The starting design was a nanobody (VHH) set against the C-terminal end and a nearby loop of its target, the EIIB type-3 domain of the lactose-specific PTS component EIICB from Staphylococcus aureus.

Target sequence: QTNVLVLCAGGGTSGLLANALNKAAEEYHVPVKAAAGGYGAHMDIMKEYQLIILAPQVASNYEDIKQDTDRLGIKLAKTQGAEYIKLTRDGQAALDFVQQQFEN

Starting nanobody: QVQLQESGGGLVQPGGSLRLSCAASGFGIYFYDMSWVRQAPGEGREWVSSITKYVGTTYYADSVKGRFTIARDNVKNTLYLLMDSLKSDDTAVYYCARDKSSSSPSDGYYWGQGTQVTVSS

Predicted complex (target, then binder):
């Protein structure tokens, strides 16, 4: 199972993508489980995940968190505003986005 | 890291049945369109069947429609080809393939080593 953490600035927008992923994963029987969280609070729980997705509001923190994710072997992605909105509305696109982060 | 291992081939009489398996590792088969392709002696490779990522819509070459069934098991990460009513024309090495991702147009197919199916009386 692939555990995914979506991080936002604290306004709850990470819940939109996490919900889209979980709904699509259930519908298509894909072993992906997503959770939402705020940037900063992730430090205690990030080891539980294989992928962290940064919502646009915290995408500028990419380089800061990358040091930790590289050390822990956790994949890291950031999103742009228009891209993020599409992913929250299209569950297959959201699953494609997750899969792309694990391609070599 | 990406590996596909076919099995289940063998010698069978005309009209017989076989089930081919393709165990995948290094990726989730549900993320990709998956295919079976075969190659008869002295011929090029021929597409046999595909199953789409996520939804799992199935497609078949006209030569195998009604006789072959593609299936996948996302938990076991395994692709299957159920072959019924086998004919001598079905004799070939069968390969499991991971199709190109539509979001990565520069990627290539990944192929297994193949499993021999021989239909002979």
């Amino acid at each position: 199972q692939t555990n995914v953490l979506v991080l936002c600035a604290g306004g709850g927008t990470s819940g939109l993508l996490a919900n889209a992923l979980n709904k699509a994963a259930e519908e298509y029987h894909v072993p992906v489980k997503a959770a939402a969280g705020g940037y900063g609070a992730h430090m205690d729980i990030m080891k539980e995940y294989q992928l962290i997705i940064l919502a646009p509001q915290v995408a500028s923190n990419y380089e800061d968190i990358k040091q930790d994710t590289d050390r822990l072997g956790i994949k890291l992605a950031k999103t742009q505003g228009a891209e993020y909105i599409k992913l929250t509305r299209d569950g297959q696109a959201a699953l494609d986005f997750v899969q792309q982060q694990f391609e070599n | 890291q990406v590996q596909l291992q076919e099995s289940g081939g063998g010698l069978v009489q005309p009209g017989g049945s076989l089930r081919l398996s393709c165990a995948a590792s290094g990726f989730g088969i549900y993320f990709y369109d998956m295919s079976w392709v075969r190659q008869a002696p002295g011929e090029g490779r021929e597409w046999v069947s595909s199953i789409t990522k996520y939804v799992g819509t199935t497609y078949y070459a006209d030569s195998v429609k009604g006789r072959f069934t593609i299936a996948r098991d996302n938990v076991k990460n395994t692709l299957y080809l159920l072959m019924d009513s086998l004919k001598s024309d079905d004799t070939a090495v069968y390969y499991c393939a991971r199709d190109k991702s539509s979001s990565s147009p520069s990627d290539g197919y990944y192929w297994g080593q193949g499993t021999q199916v021989t239909v002979s009386s």

All structures and outcomes here were computed, not measured. Residues are numbered sequentially along each chain, without an antibody numbering scheme.

CDR1 and CDR2 made most of the contacts. Binder Y30 lay against target V30 and P31, and binder F31 against target V30 and Q99. Binder Y32 rested on target Q99 and hydrogen-bonded to Q99 and E103. In CDR2, K53 formed a salt bridge with target D96, while Y54 nestled among target Y28, V30, Q92, L95 and D96, hydrogen-bonding to both the side chain and backbone of D96. Framework N74 added a hydrogen bond to the backbone of target H29.

Each round made replacements in the parent, meaning the best design so far.

## Round 1

Y32→N + Y54→N ranked far worse than the starting design. No reliable pose emerged, so the new contacts could not be read. Asparagine can form hydrogen bonds, but it probably lacked the reach and surface that the tyrosines offered target Q99 and D96. The two effects could not be separated.

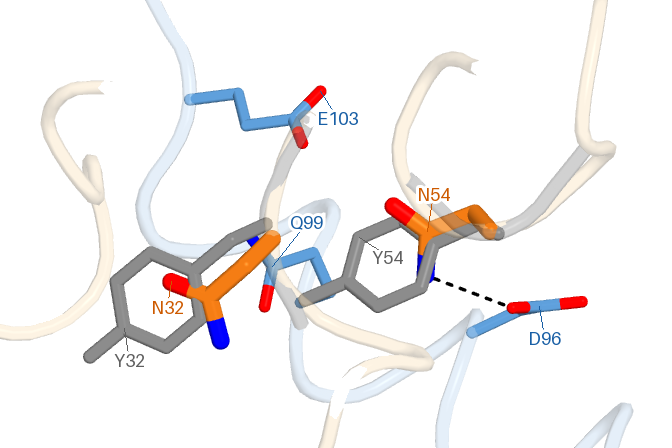
Y54→N + Y32→N near target D96, Q99 and E103, with the old binder laid onto the new pose, old side chains gray, new ones orange and target residues blue. Throughout, dashed lines are the polar contacts of just the one model drawn; the text follows the consensus of the predictions, so the two can differ.

## Round 2

Y54→V alone ranked far worse and left the pose uncertain. The tyrosine had spanned a patch from target Y28 to D96. Valine is hydrophobic but short, with no hydroxyl, so it presumably could neither cover that patch nor hydrogen-bond to D96.

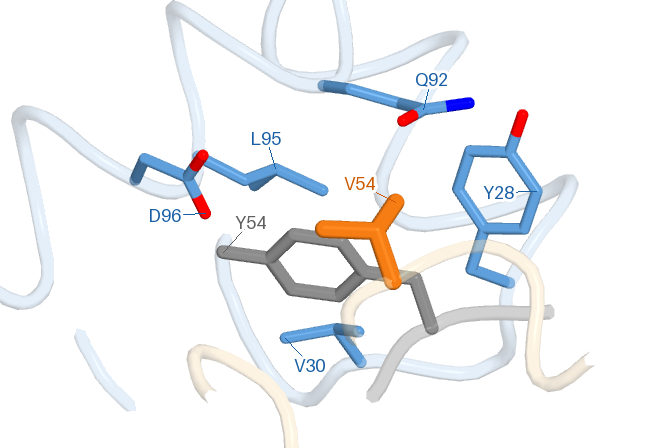
Y54→V among target Y28, V30, Q92, L95 and D96.

## Round 3

With Y32→K + S104→D, the design ranked worse. Lysine might seem a natural partner for target E103, but it replaced a ring that had rested on target Q99, and no dependable pose resulted. Binder S104 had made no lasting contact, although a new negative charge there could also have mattered.

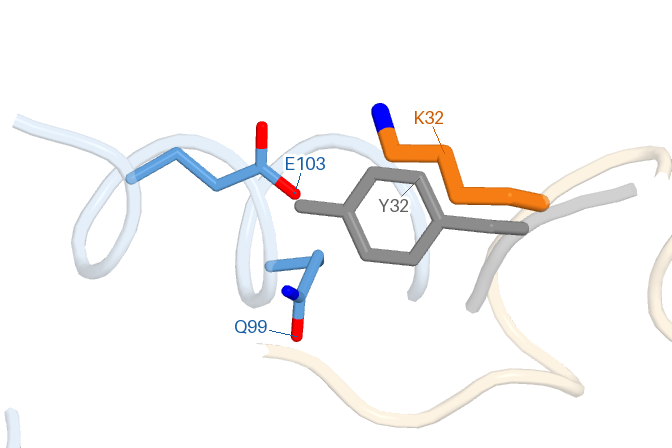
Y32→K beside target Q99 and E103.

## Round 4

Y32→R + S101→R also ranked worse than the parent. Arginine offers a flat, charged end group and several hydrogen-bond donors, yet this design found no convincing pose. Binder S101 had no steady contact to lose, which casts suspicion on the missing ring at position 32 without proving it responsible.

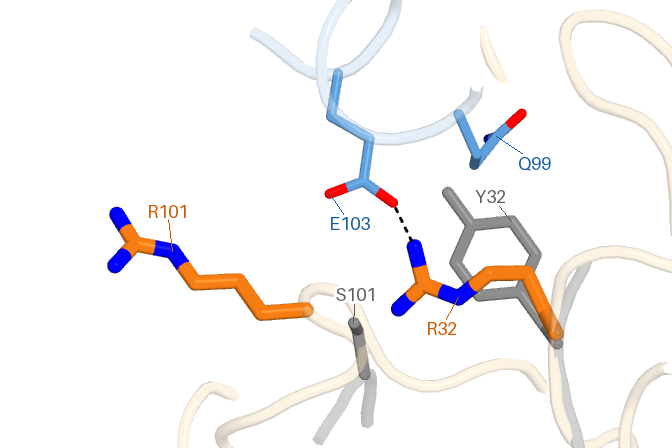
Y32→R + S101→R with target Q99 and E103.

## Round 5

The pair Y32→Q + K53→N ranked far worse. It removed both the ring against target Q99 and the positive charge paired with target D96. Neutral amides can reproduce neither feature, which may explain why the nanobody could no longer be placed with confidence.

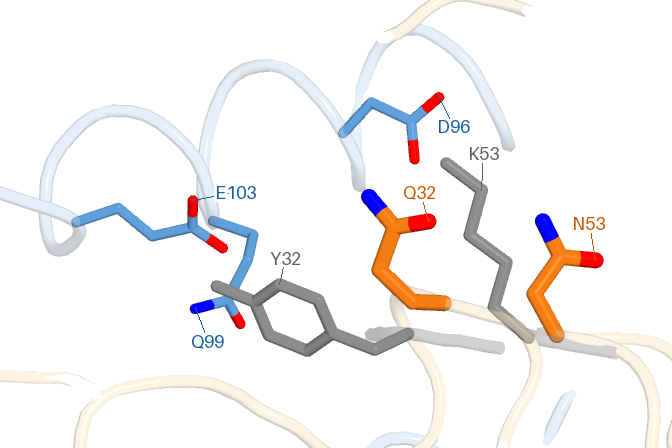
Y32→Q + K53→N near target D96, Q99 and E103.

## Round 6

Y32→S + Y54→H gave a design that ranked far worse, with no trustworthy pose. Serine leaves little surface to lay against target Q99. Histidine is aromatic, but it is smaller and more polar than tyrosine and may have fallen short of target D96.

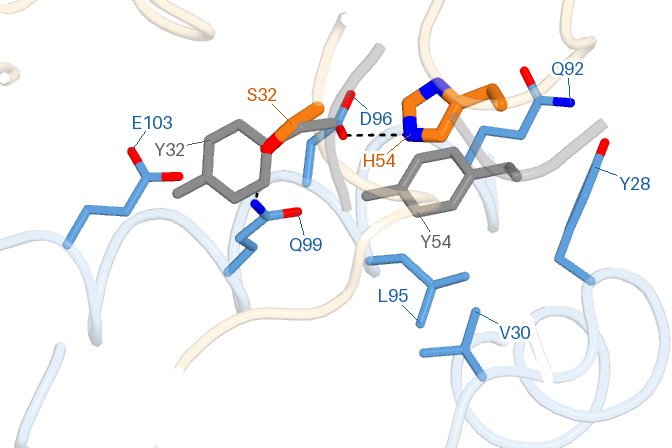
Y54→H + Y32→S with target residues including Y28, D96, Q99 and E103.

## Round 7

Y32→F + D107→G ranked better and became the parent. Binder F32 still lay against target Q99 but gave up the tyrosine's hydrogen bonds, while binder R98 gained a salt bridge with target E103. The hydroxyl was thus dispensable in this setting, and removing it may have freed E103 for the arginine.

Binder position 107, in CDR3, made no steady contact before or after. Glycine there could still have helped by loosening the loop or removing a negative charge, so neither replacement earned the credit alone.

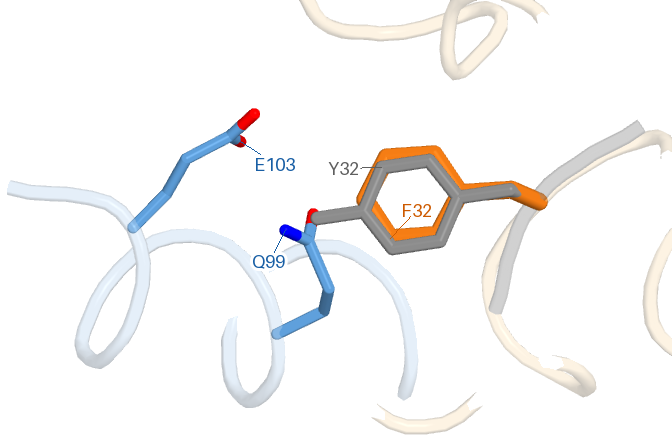
Y32→F beside target Q99 and E103.

## Round 8

Against the new parent, V55→P + S104→D ranked far worse. Binder V55 had only grazed target Y28 and Q92, and binder S104 had just brushed target E103, yet the pose became unreliable. Proline may have distorted the backbone next to binder Y54, aspartate may have been repelled by E103, or both.

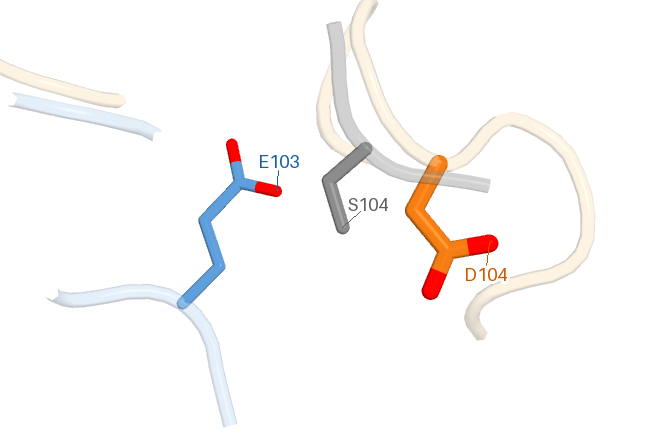
S104→D near target E103, with the old binder laid onto the new pose.

## Round 9

F31→V + Y54→Q ranked far worse. In the parent, F31 lay against target V30, L95 and Q99, and binder Y54 shared L95 with it. Removing both rings probably stripped much of the cover from this partly hydrophobic surface, and no clear pose remained.

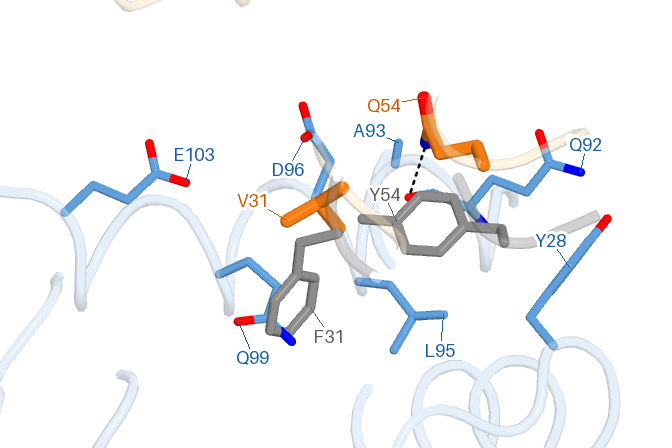
Y54→Q + F31→V with target residues including Y28, L95, D96 and Q99.

## Round 10

V55→K left the ranking about the same and was not kept. Valine had lightly touched target Y28 and Q92, whereas lysine grazed only Y28. Target E103 lost its salt bridge with binder R98 and gained a hydrogen bond from binder S104. Position 55 seemed peripheral enough to accept a long, charged side chain.

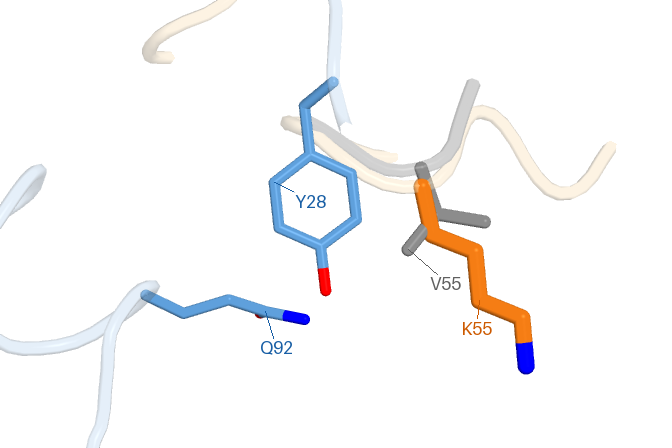
V55→K near target Y28 and Q92.

## Round 11

With F31→M + Y54→F, the design ranked far worse and had no dependable pose. Phenylalanine kept the ring at binder position 54 but lacked a hydroxyl to offer target D96. Methionine swapped a rigid ring for a flexible chain at position 31. Either loss might have been enough.

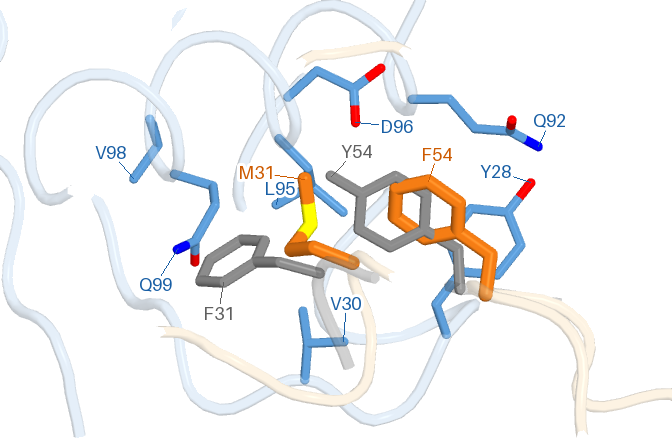
Y54→F + F31→M with target residues including Y28, V30, L95, D96 and Q99.

## Round 12

The single replacement F31→L ranked far worse. Leucine preserved hydrophobic character, yet no reliable pose was found. This suggests that the surface formed by target V30, L95 and Q99 needed the size and flat shape of the phenyl ring.

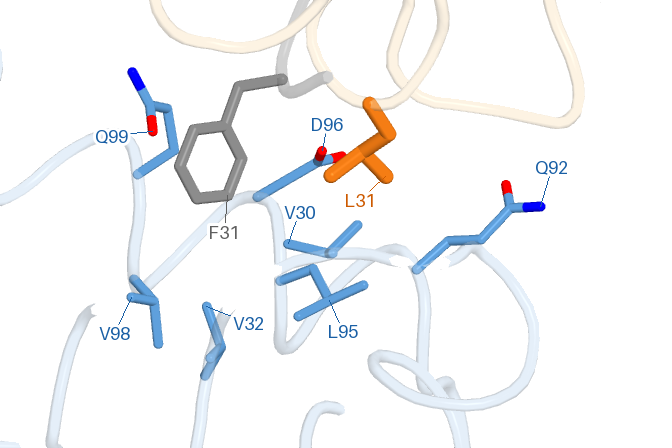
F31→L among target residues including V30, V32, L95 and Q99.

## Round 13

S103→N ranked about level with the parent, which stayed in place. Binder S103 had rested on target D96 and used its backbone to hydrogen-bond to target Q100. Asparagine made no lasting contact, and the salt bridge from binder R98 to target E103 disappeared too. These CDR3 contacts apparently counted for little.

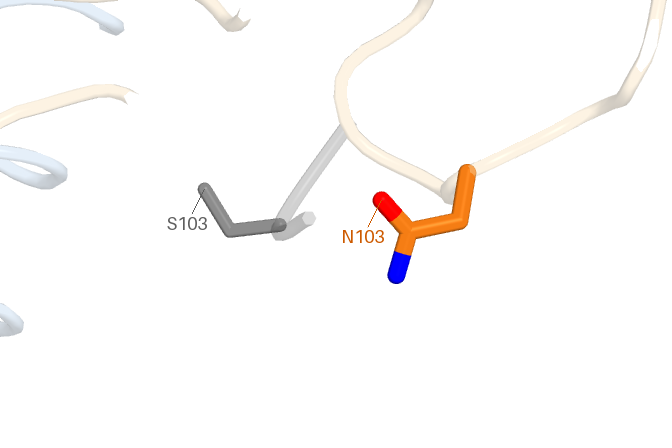
S103→N, with the old binder laid onto the new pose and no target residue close enough to draw.

## Round 14

Y54→L + S101→H ranked far worse, leaving the pose unresolved. Binder S101 had only skimmed target Q99, while Y54 had supplied broad packing and hydrogen bonds to target D96. As with valine in round 2, an aliphatic side chain was probably a poor substitute, though histidine may have contributed.

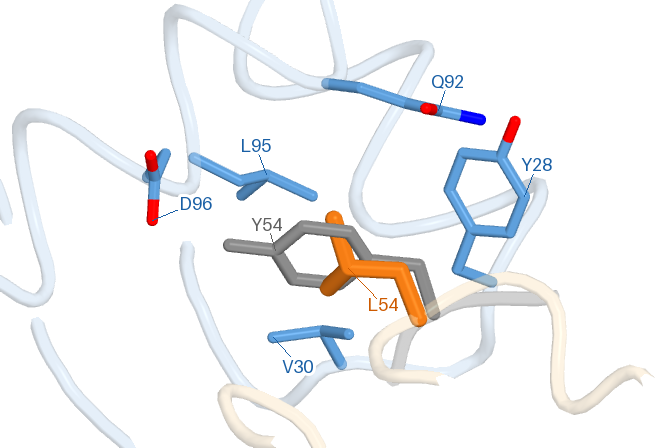
Y54→L among target Y28, V30, Q92, L95 and D96.

## Round 15

D99→K ranked better and was carried forward. Neither residue at this CDR3 position touched the target steadily, so contacts did not explain the gain. Reversing the charge may have suited the acidic surface around target D96 and E103, or altered the loop's preferred shape.

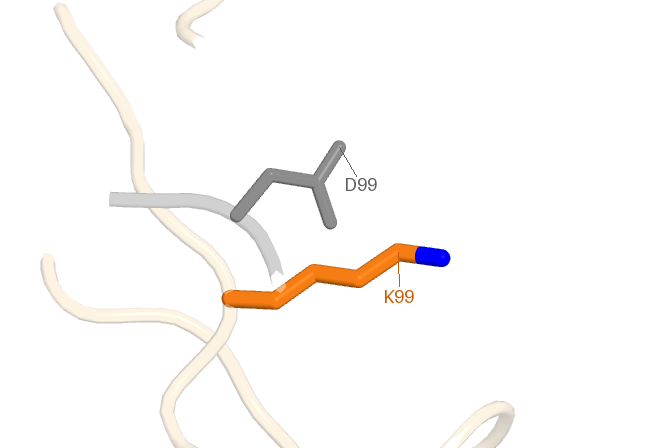
D99→K, with no target residue close enough to draw.

## Round 16

On its own, V55→P ranked far worse. Valine lay against target Y28 in this parent, and the proline variant had no credible pose. Since lysine had been tolerated here, the likelier problem was the backbone: proline restricts its angles and lacks an amide hydrogen, which could have displaced binder K53 and Y54.

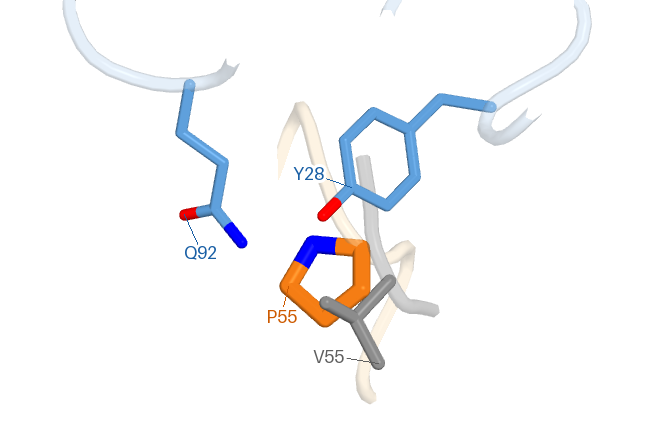
V55→P near target Y28 and Q92.

## Round 17

S101→K ranked better, giving a new parent. Serine had only brushed target E103. Lysine hydrogen-bonded to the backbone of target F102 and E103 and lay against target N104. That terminal residue also gained packing from binder V2 and a hydrogen bond to its backbone from binder R98.

Lysine's length and positive tip plausibly suited the exposed carbonyl oxygens at the target's C terminus. Arginine and histidine had been tried here only alongside the loss of a tyrosine, so their own effects remained unknown.

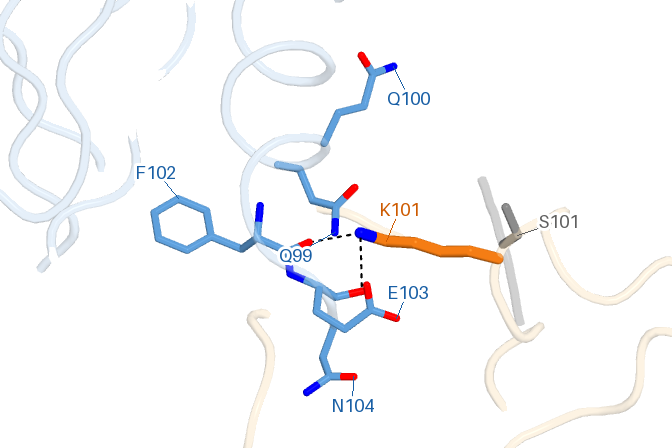
S101→K with target Q99, Q100, F102, E103 and N104.

## Round 18

Together, K53→N + R98→M ranked far worse. They removed the side chains that had formed a salt bridge with target D96 and a hydrogen bond to the backbone of target N104. Losing positive charge at both sites may explain the uncertain pose, but their shares could not be told apart.

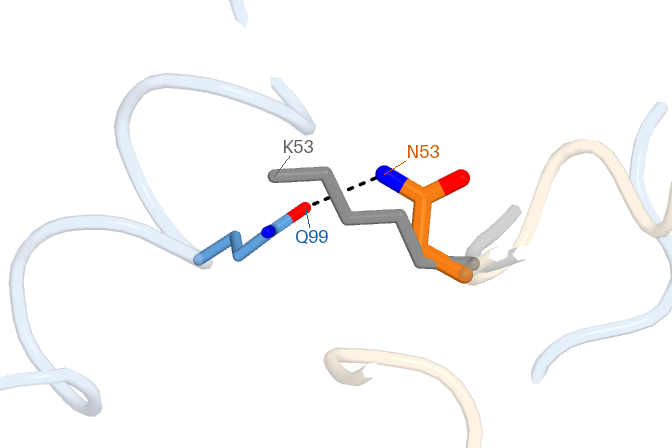
K53→N with target Q99, the old binder laid onto the new pose.

## Round 19

K53→H ranked far worse than the parent and yielded no reliable pose. Histidine is shorter than lysine and mostly uncharged at neutral pH, so it probably could not sustain the salt bridge with target D96. This time the loss traced to binder position 53 alone.

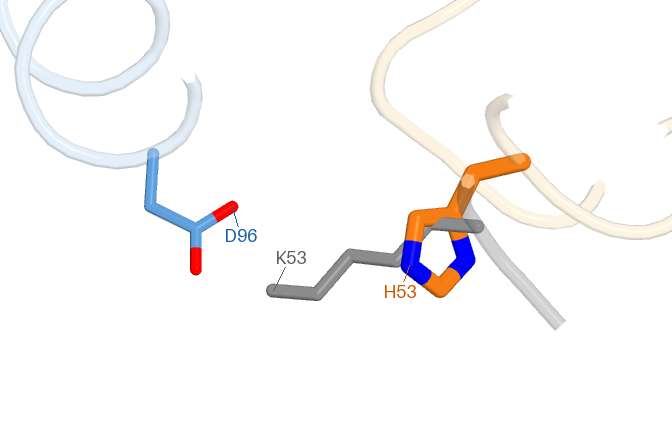
K53→H beside target D96.

## The resulting design

The best design was the parent from round 17, carrying Y32→F + D99→K + S101→K + D107→G. It ranked far better than the start, although its predicted interface was only moderately confident.

Final nanobody: QVQLQESGGGLVQPGGSLRLSCAASGFGIYFFDMSWVRQAPGEGREWVSSITKYVGTTYYADSVKGRFTIARDNVKNTLYLLMDSLKSDDTAVYYCARKKKSSSPSGGYYWGQGTQVTVSS

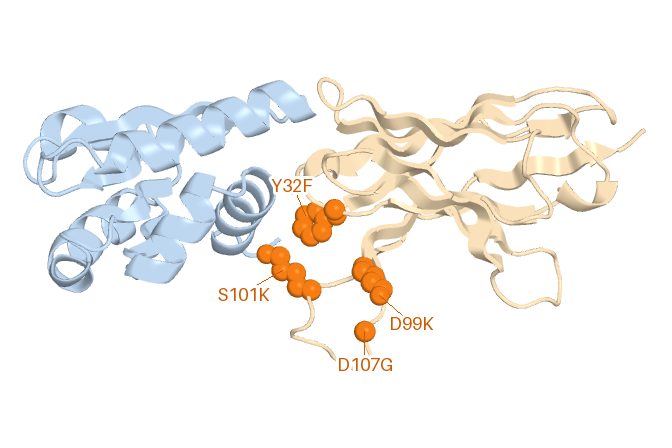
The whole final complex, with the target pale blue, the binder pale orange and the side chains that differ from the start as orange spheres.

## What this target wants

The predictions favored an aromatic core with a salt bridge beside it. That meant phenylalanine at binder position 31 against target V30, L95 and Q99, tyrosine at 54 covering target Y28, Q92 and L95 while hydrogen-bonding to D96, and lysine at 53 paired with that same aspartate. Single replacements at each of these positions ranked far worse. Binder position 32 appeared to prefer a ring against target Q99, with no need for a hydroxyl, though it was never changed alone. Binder Y30 and N74 kept contact along the target's loop but went untested.

Around this core, the predictions favored a more positive CDR3, with lysine at 101 reaching the target's C-terminal backbone and lysine at 99 helping without steady contact. They argued against shrinking the core aromatics, removing the charge at binder position 53, or placing proline at 55, where valine or lysine was acceptable. Aspartate at binder position 104 was also suspect, although it appeared only alongside other replacements.